# Editing a minibinder against ribosomal-protein-alanine N-acetyltransferase

The target is ribosomal-protein-alanine N-acetyltransferase from Propioniciclava.

Target sequence: MSPRLARLADAPHIAALEESFPTGRWSLDAWTQEMTSHRAQVLVEGDGESVPLGVAAFSVAGETCDLNRVIVAPAARRGGVALRLLLGGLAWAEEQGATQMMLEVEDGNEPALALYQQIGFVTLARRANYYGPGRDALVMALPLGEQA

Starting binder: SLSDKELKEKVAIVMNRLSNLRDSLPLAKTLVKVQAETMQFQSSNEDAERFLEFLLEAVKEQMPGMPELAELTEEYLKKARERVKKAREESGQ

Here is the predicted structure of the unmutated complex.
């Protein structure tokens, strides 16, 4: 299955997927606003009839694309969903003229860290207690585009 | 500097991911592009060149149904070779 652009009809199903995650949830309104922003790209992997396998939100400001949120259904983990969503977002970022992608990831989220590191993201900074006491974020970036 | 074994291990990871993208040329091309550019940003000119040589060989052998991947990899390899040549000329080697 390949990622597709999210539609407004997906928003209730994405919100239902959020219920599988104890923290960091985006509301239905937040997902809806992201889907209608001209500076954002929401990609989903799912048939639109039920909770999707995964969803990711990207946005561009200047030369930077941010991966703002990515969630994958627990039952769909290890099936390449996160990779396909990330590749879709990277392609979109280059189409927008971005020269890097940035993200924050919780230190200790080893599956996500392994994926990002294998793609080539490098850690630029640590933000102490970003996700709560003792729960740090790693700020990571991936340069995009040709080297002269 | 990376050994040939280390570079071939990196290529094997890329090829395993490409094998799961056989239904999407755009995603497969994006992966090749990102991997080529990452090697150029994060490694010596020589290591990036050797990585692309190994990747091109693997793509030709394992992904013949997507000739665009070999074409894209070859474009990156030509640029990498030019960078190695230029760097050696500037260093007097």
């Amino acid at each position: 299955m390949s990622p597709r652009l999210a539609r407004l009809a997906d928003a209730p199903h994405i919100a239902a997927l959020e219920e599988s995650f104890p923290t960091g949830r985006w509301s239905l309104d937040a997902w809806t606003q992201e889907m209608t922003s001209h500076r954002a790209q929401v990609l989903v992997e799912g048939d639109g009839e039920s909770v999707p396998l995964g969803v990711a939100a990207f946005s561009v400001a200047g030369e930077t694309c941010d991966l703002n949120r990515v969630i994958v259904a627990p039952a769909a983990r290890r099936g390449g969903v996160a990779l396909r969503l990330l590749l879709g977002g990277l392609a979109w970022a280059e189409e927008q003229g971005a020269t890097q992608m940035m993200l924050e990831v919780e230190d200790g989220n080893e599956p996500a860290l392994a994926l990002y590191q294998q793609i080539g993201f490098v850690t630029l900074a640590r933000r102490a207690n970003y996700y709560g006491p003792g729960r740090d974020a790693l700020v990571m970036a991936l340069p995009l585009g040709e080297q002269a | 500097s990376l050994s040939d074994k280390e570079l071939k291990e990196k290529v094997a990871i890329v090829m395993n991911r490409l094998s799961n993208l056989r239904d999407s040329l755009p995603l497969a091309k994006t992966l090749v592009k990102v991997q080529a550019e990452t090697m150029q940003f994060q490694s010596s000119n020589e290591d990036a060149e050797r990585f692309l040589e190994f990747l091109l060989e693997a793509v030709k052998e394992q992904m013949p149904g997507m000739p665009e991947l070999a074409e894209l990899t070859e474009e990156y390899l030509k640029k990498a070779r030019e960078r190695v040549k230029k760097a050696r000329e500037e260093s007097g080697q």

None of these binders has been made or tested; all structures and binding effects are computed predictions.

## Step 1: Glu37Gly

Binder Glu37, in helix 2, hydrogen-bonds to the backbone of target Gly145 but sits near the target's negatively charged Glu94. As far as binding goes, Glu37Gly is predicted to be beneficial, and the variant becomes the parent sequence. Glycine makes no lasting contact, so relief of charge repulsion probably outweighs the lost bond.

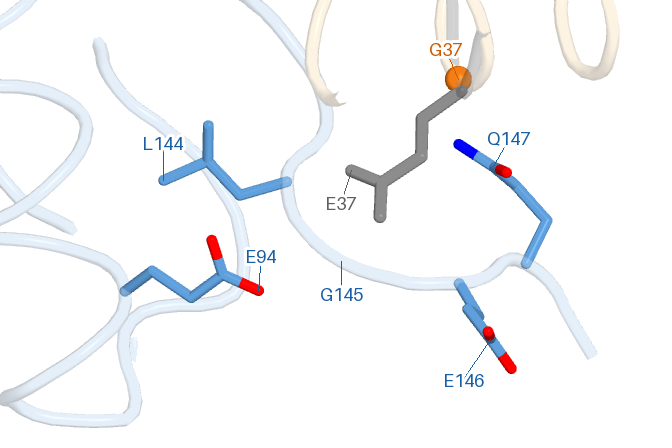
Glu37Gly near target Glu94 and Gly145, with the old side chain gray, the new one orange and target residues blue. Dashes in these pictures mark polar contacts in a single prediction; some don't hold up in repeat predictions, and the text doesn't count them.

## Step 2: Arg17Val

In binder helix 1, Arg17 rests against target Leu83 and hydrogen-bonds to target Gln118. With Arg17Val, the binder is expected to bind far less avidly, so the edit is dropped. Valine touches both residues without the hydrogen bond, and binder Thr38 loses its bond to the target's Ile119 backbone. A short, beta-branched side chain may fit poorly here.

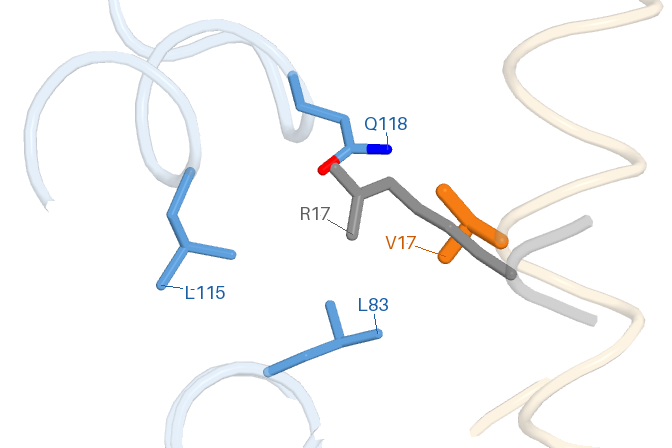
Arg17Val beside target Leu83, Leu115 and Gln118.

## Step 3: Lys33Met and Gln40Phe

In binder helix 2, Lys33 forms a salt bridge with target Glu94, and Gln40 lies against target Gln147. Binding-wise, the variant is predicted to be about unchanged, and the parent sequence stays. Met33 still leans on Glu94, while Phe40 finds no regular partner. The salt bridge looks dispensable, unless the edits offset each other.

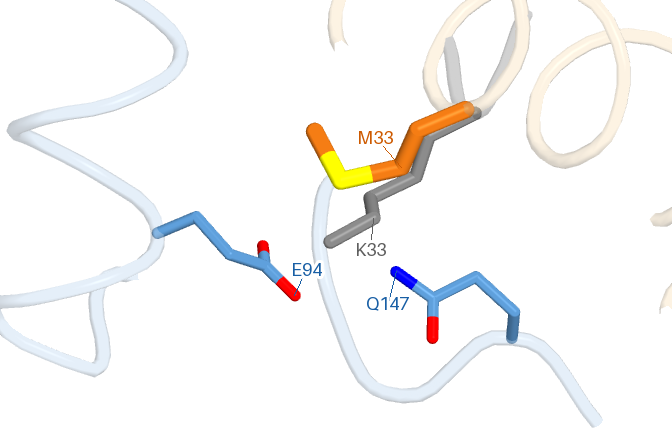
Lys33Met, shown with target Glu94 and Gln147.

## Step 4: Leu31Ile

Binder Leu31, in helix 2, nestles against target Leu87. For predicted binding, Leu31Ile is severely detrimental and is discarded. No reliable bound arrangement emerges. Isoleucine is similarly greasy but branches closer to the backbone, so shape probably matters here.

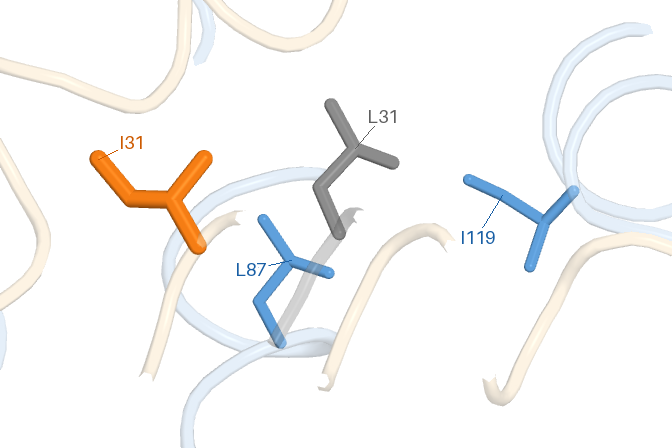
Leu31Ile overlaid on the parent's pose, near target Leu87 and Ile119.

## Step 5: Asp23Phe and Thr38Val

Binder loop residue Asp23 grazes target Met1. In helix 2, Thr38 hydrogen-bonds to the target's Ile119 backbone and touches Gly120. With these edits, the binder may well bind far less avidly, going by the prediction, and neither is kept. The placement on the target becomes uncertain, and this step cannot separate the bulky loop residue from the lost hydroxyl.

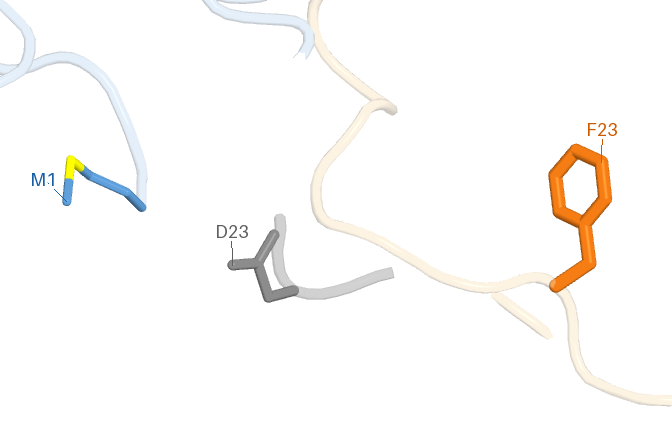
Asp23Phe overlaid on the parent's pose, near target Met1.

## Step 6: Lys33Glu and Gly37Ser

Binder Lys33 pairs with target Glu94, while Gly37, one turn along, has no steady partner. The variant's modelled binding is badly impaired, so the parent sequence stands. There is no trustworthy pose to inspect. Placing an acid near Glu94 again plausibly causes repulsion, though serine may contribute.

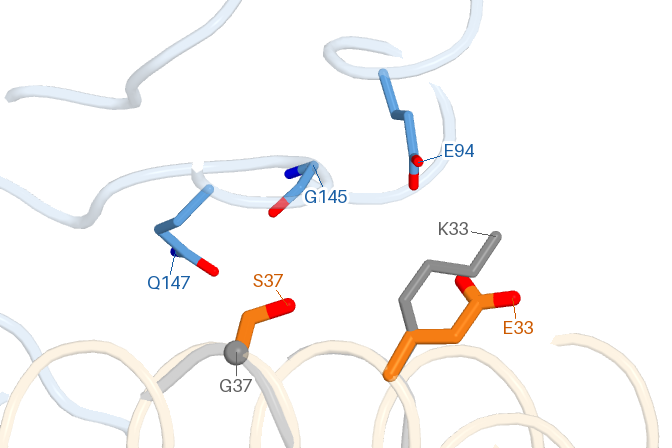
Lys33Glu and Gly37Ser overlaid on the parent's pose, with target Glu94, Gly145 and Gln147.

## Step 7: Phe41Arg

Phe41, in binder helix 2, sits against target Pro143. As far as binding goes, Phe41Arg is computed to be beneficial and is carried forward. Arginine keeps that contact and adds a hydrogen bond to the Pro143 backbone. A long side chain ending in hydrogen-bond donors seems to suit this strand end.

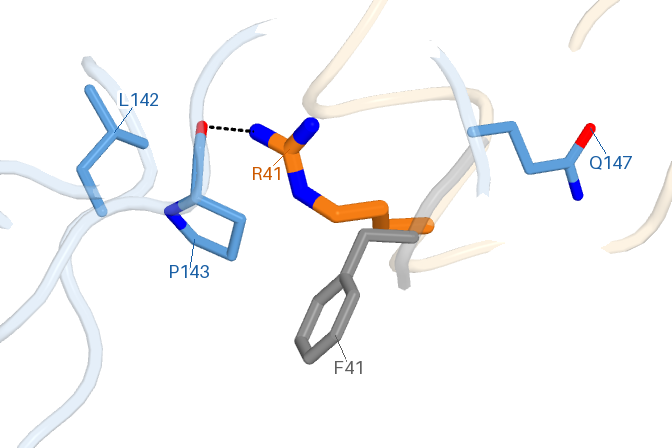
Phe41Arg beside target Leu142, Pro143 and Gln147.

## Step 8: Arg17Glu

Binder Arg17 touches target Leu83 and Gln118, hydrogen-bonding to the latter. With Arg17Glu, the binder is expected to bind much as before, and the edit is not adopted. Glutamate retains only Leu83, and binder Gln35 loses a bond to Gln118. Meanwhile, binder Asn20 gains a backbone hydrogen bond with target Arg84, and binder Val34 meets target Ile119. These shifts may cancel, and positive charge appears unnecessary at 17.

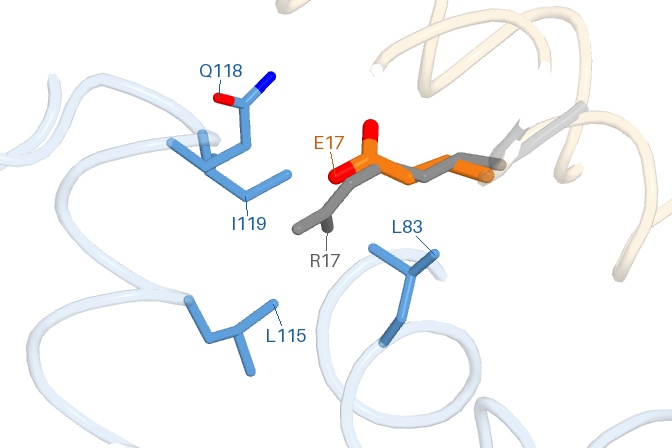
Arg17Glu among target Leu83, Leu115, Gln118 and Ile119.

## Step 9: Arg41Ile

Binder Arg41 both leans on target Pro143 and hydrogen-bonds to its backbone. Binding-wise, the Arg41Ile variant is predicted to be impaired, so arginine stays. Like phenylalanine, isoleucine touches the proline but has no side-chain donor, which suggests the hydrogen bond is arginine's advantage.

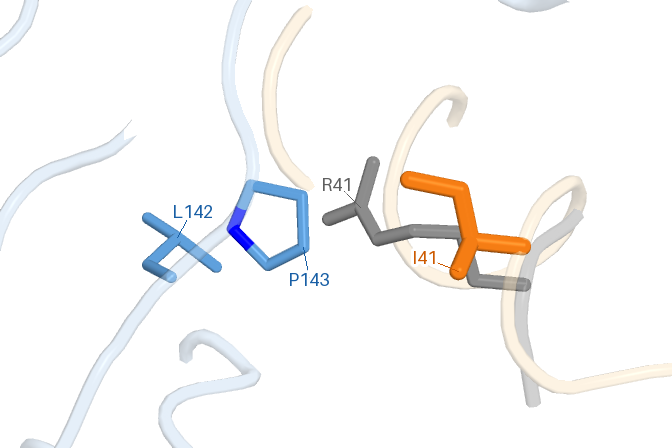
Arg41Ile beside target Leu142 and Pro143.

## Step 10: Leu27Phe and Gln42Tyr

In binder helix 2, Leu27 fits against target Arg84 and Leu87, while Gln42 only brushes target Gly120 and Val122. For computed binding, the pair is strongly detrimental and is rejected. Phe27 additionally reaches target Pro3 and Gly88, Tyr42 settles on Val122, and binder Arg41 bonds to the target's Gly145 backbone. These added contacts do not explain the decline, and neither edit can be singled out.

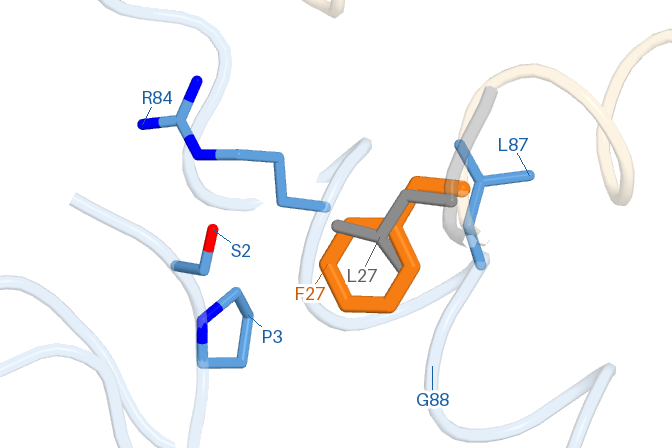
Leu27Phe among target Pro3, Arg84, Leu87 and Gly88.

## Step 11: Val14Pro

Val14, in binder helix 1, lightly touches target Gln118. With Val14Pro, the binder is predicted to bind less avidly, and valine is retained. Proline makes no persistent contact. Binder Val34 gains target Ile119, but binder Arg17 loses its packing against Gln118, and binder Gln35 its bond there. Lacking a backbone NH, proline probably distorts the helix.

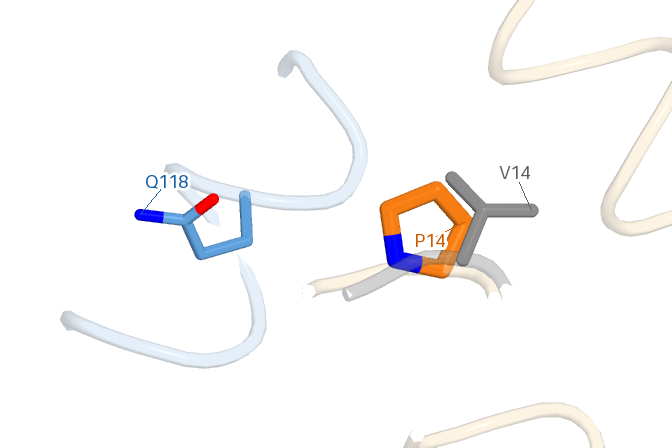
Val14Pro near target Gln118.

## Step 12: Arg17Leu and Thr38Val

Binder Arg17 contacts target Leu83 and hydrogen-bonds to Gln118; binder Thr38 bonds to the target's Ile119 backbone and touches Gly120. Binding-wise, the variant is predicted to be improved, and it becomes the parent sequence.

Leu17 lies against Leu83 and Gln118, and Val38 against Gly120. Both hydrogen bonds go, as does binder Gln35's bond to Gln118. However, binder Asn20 gains target Gly80 and a backbone bond with Arg84, and binder Leu21 reaches Leu83. Closer nonpolar packing may compensate, with leucine offering reach that valine lacked at 17. The credit belongs to the pair, though Thr38Val is evidently tolerable here, casting suspicion on Asp23Phe in step 5.

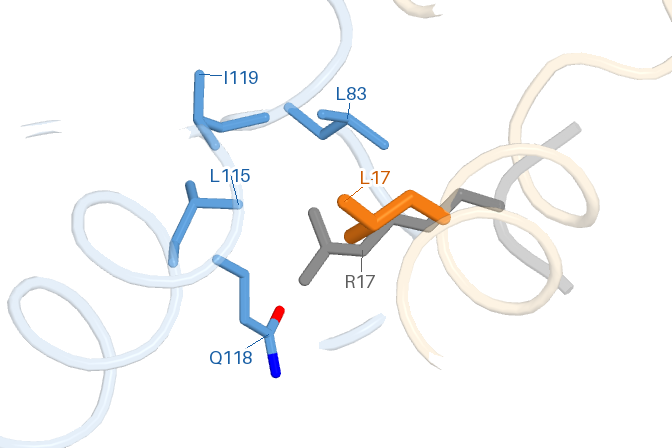
Arg17Leu among target Leu83, Leu115, Gln118 and Ile119.

## Step 13: Gln40Phe and Ala80Val

Binder Gln40 skims target Gln147 and Ala148, while Ala80, in binder helix 4, has no regular target contact. As far as binding goes, the pair is modelled as roughly neutral and is left behind. Neither new residue engages the target, and binder Val38 slips off target Gly120. Both positions seem peripheral.

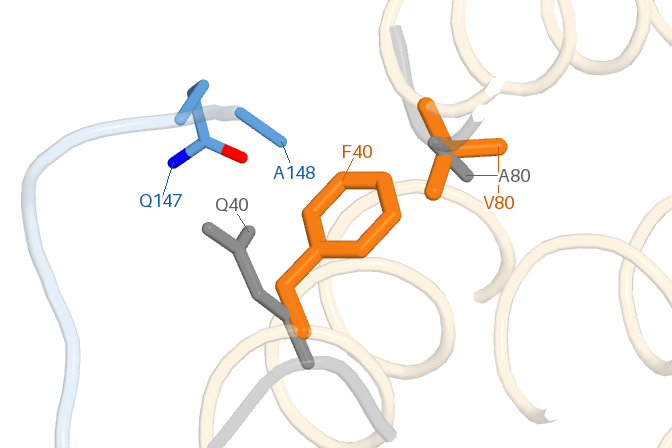
Gln40Phe and Ala80Val, shown with target Gln147 and Ala148.

## Step 14: Asn20Phe and Gln40His

Asn20, in binder helix 1, touches target Gly80 and bonds through its backbone to Arg84; binder Gln40 grazes the target's tail. With these edits, the binder is expected to bind about as before, so the parent sequence remains. Phe20 covers target Gly79, Gly80 and Leu83 and keeps the backbone bond, while His40 just brushes Gln147. Binder Val38 again loses target Gly120, perhaps offsetting any gain.

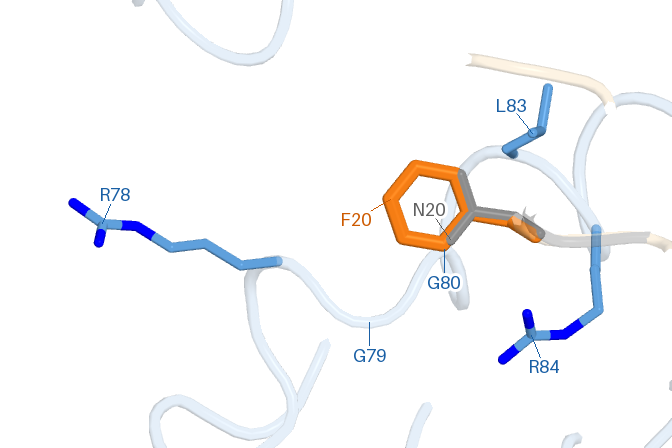
Asn20Phe beside target Gly79, Gly80, Leu83 and Arg84.

## Step 15: Ser24Asp and Gln40Phe

Binder loop residue Ser24 has a glancing contact with target Ser2, as binder Gln40 does with target Gln147 and Ala148. Predicted binding is essentially unchanged, and neither edit is kept. Asp24 hydrogen-bonds to Ser2, while Phe40 stays unengaged. Binder Leu27 and Thr30 gain target Pro3 and Ala91 respectively, and Val38 loses Gly120. A bond to a probably mobile terminus may be worth little.

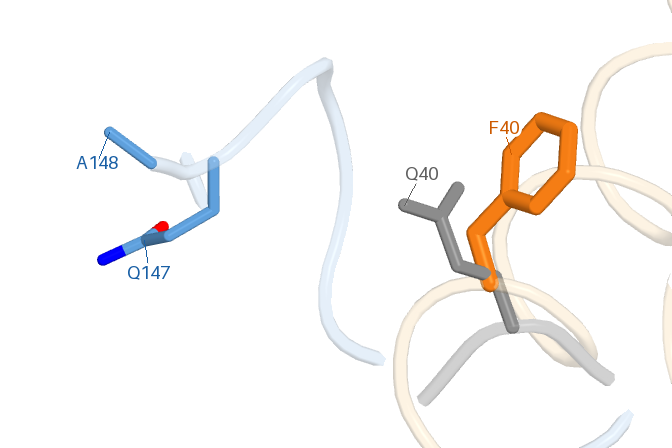
Gln40Phe near target Gln147 and Ala148.

## Step 16: Gln35Asp

Gln35, in binder helix 2, hydrogen-bonds to the backbone of target Ile119. For predicted binding, Gln35Asp is highly detrimental and is dropped. No dependable pose is found. Aspartate is shorter and cannot donate a side-chain hydrogen bond, so it probably leaves an unpaired charge near the target's backbone.

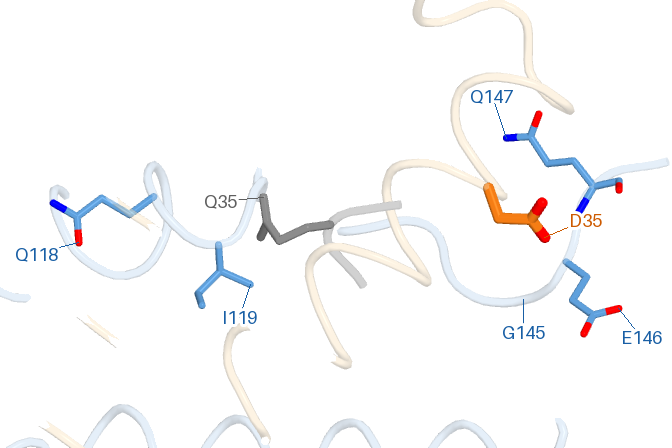
Gln35Asp overlaid on the parent's pose, near target Gln118 and Ile119.

## Step 17: Leu17Arg and Asn20Glu

Binder Leu17 rests on target Leu83 and Gln118, while binder Asn20 meets target Gly80 and Arg84. With these edits, the binder is predicted to bind less avidly, so the parent sequence is kept. Arg17 touches Leu83 and restores the Gln118 hydrogen bond. Glu20 also touches Leu83 but loses Gly80 and the backbone bond to Arg84. Charged residues may suit this patch less well, though their individual effects are unresolved.

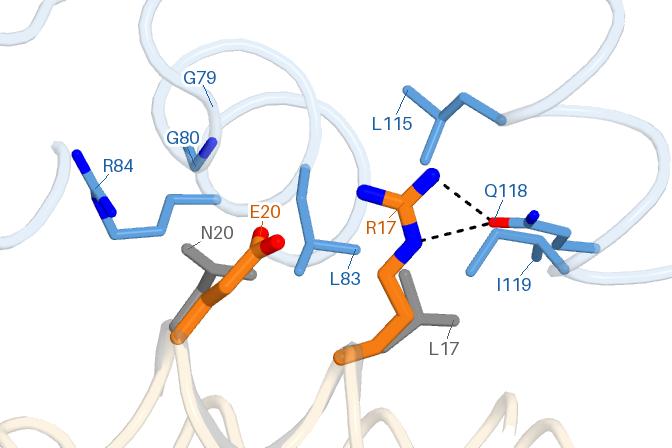
Leu17Arg and Asn20Glu around target Gly80, Leu83, Arg84 and Gln118.

## The resulting design

The best design comes from step 12 and carries Arg17Leu, Glu37Gly, Thr38Val and Phe41Arg. Its predicted binding is far better than the starting binder's, with a confidently modelled interface.

Final binder: SLSDKELKEKVAIVMNLLSNLRDSLPLAKTLVKVQAGVMQRQSSNEDAERFLEFLLEAVKEQMPGMPELAELTEEYLKKARERVKKAREESGQ

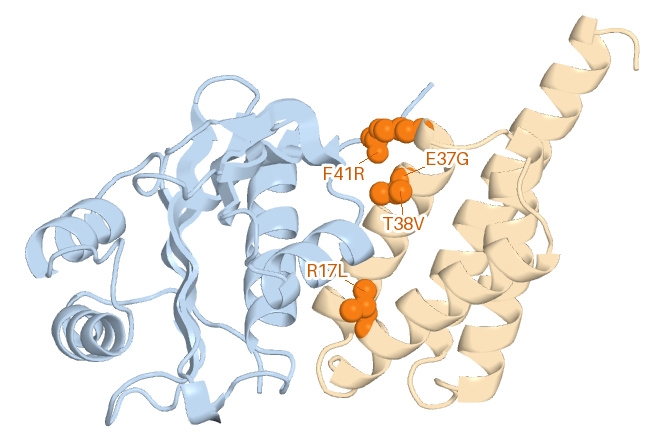
The final complex, with the target pale blue, the binder pale orange and side chains changed from the start as orange spheres.

## What this target wants

The predictions favor nonpolar coverage of the target helix bearing Leu83, Arg84 and Leu87, supplied by binder Leu17, Leu21, Leu27, Thr30 and Leu31. Leucine's shape appears important at 31, and leucine at 17 does well together with valine at 38, which rests on target Gly120.

They also favor long hydrogen-bond donors facing the target's backbone: binder Gln35 for Ile119, and binder Arg41, which in the final model bonds to Pro143, Leu144 and Gly145. Near target Glu94, they favor glycine over glutamate at binder position 37, and lysine or possibly methionine at 33. Binder position 40 seems permissive.

On these predictions, avoid acids near target Glu94 and, in the binder, aspartate at 35, beta-branched replacements at 17, 31 or 41, and proline at 14. Extra aromatic contacts bring no predicted gain in the combinations tried.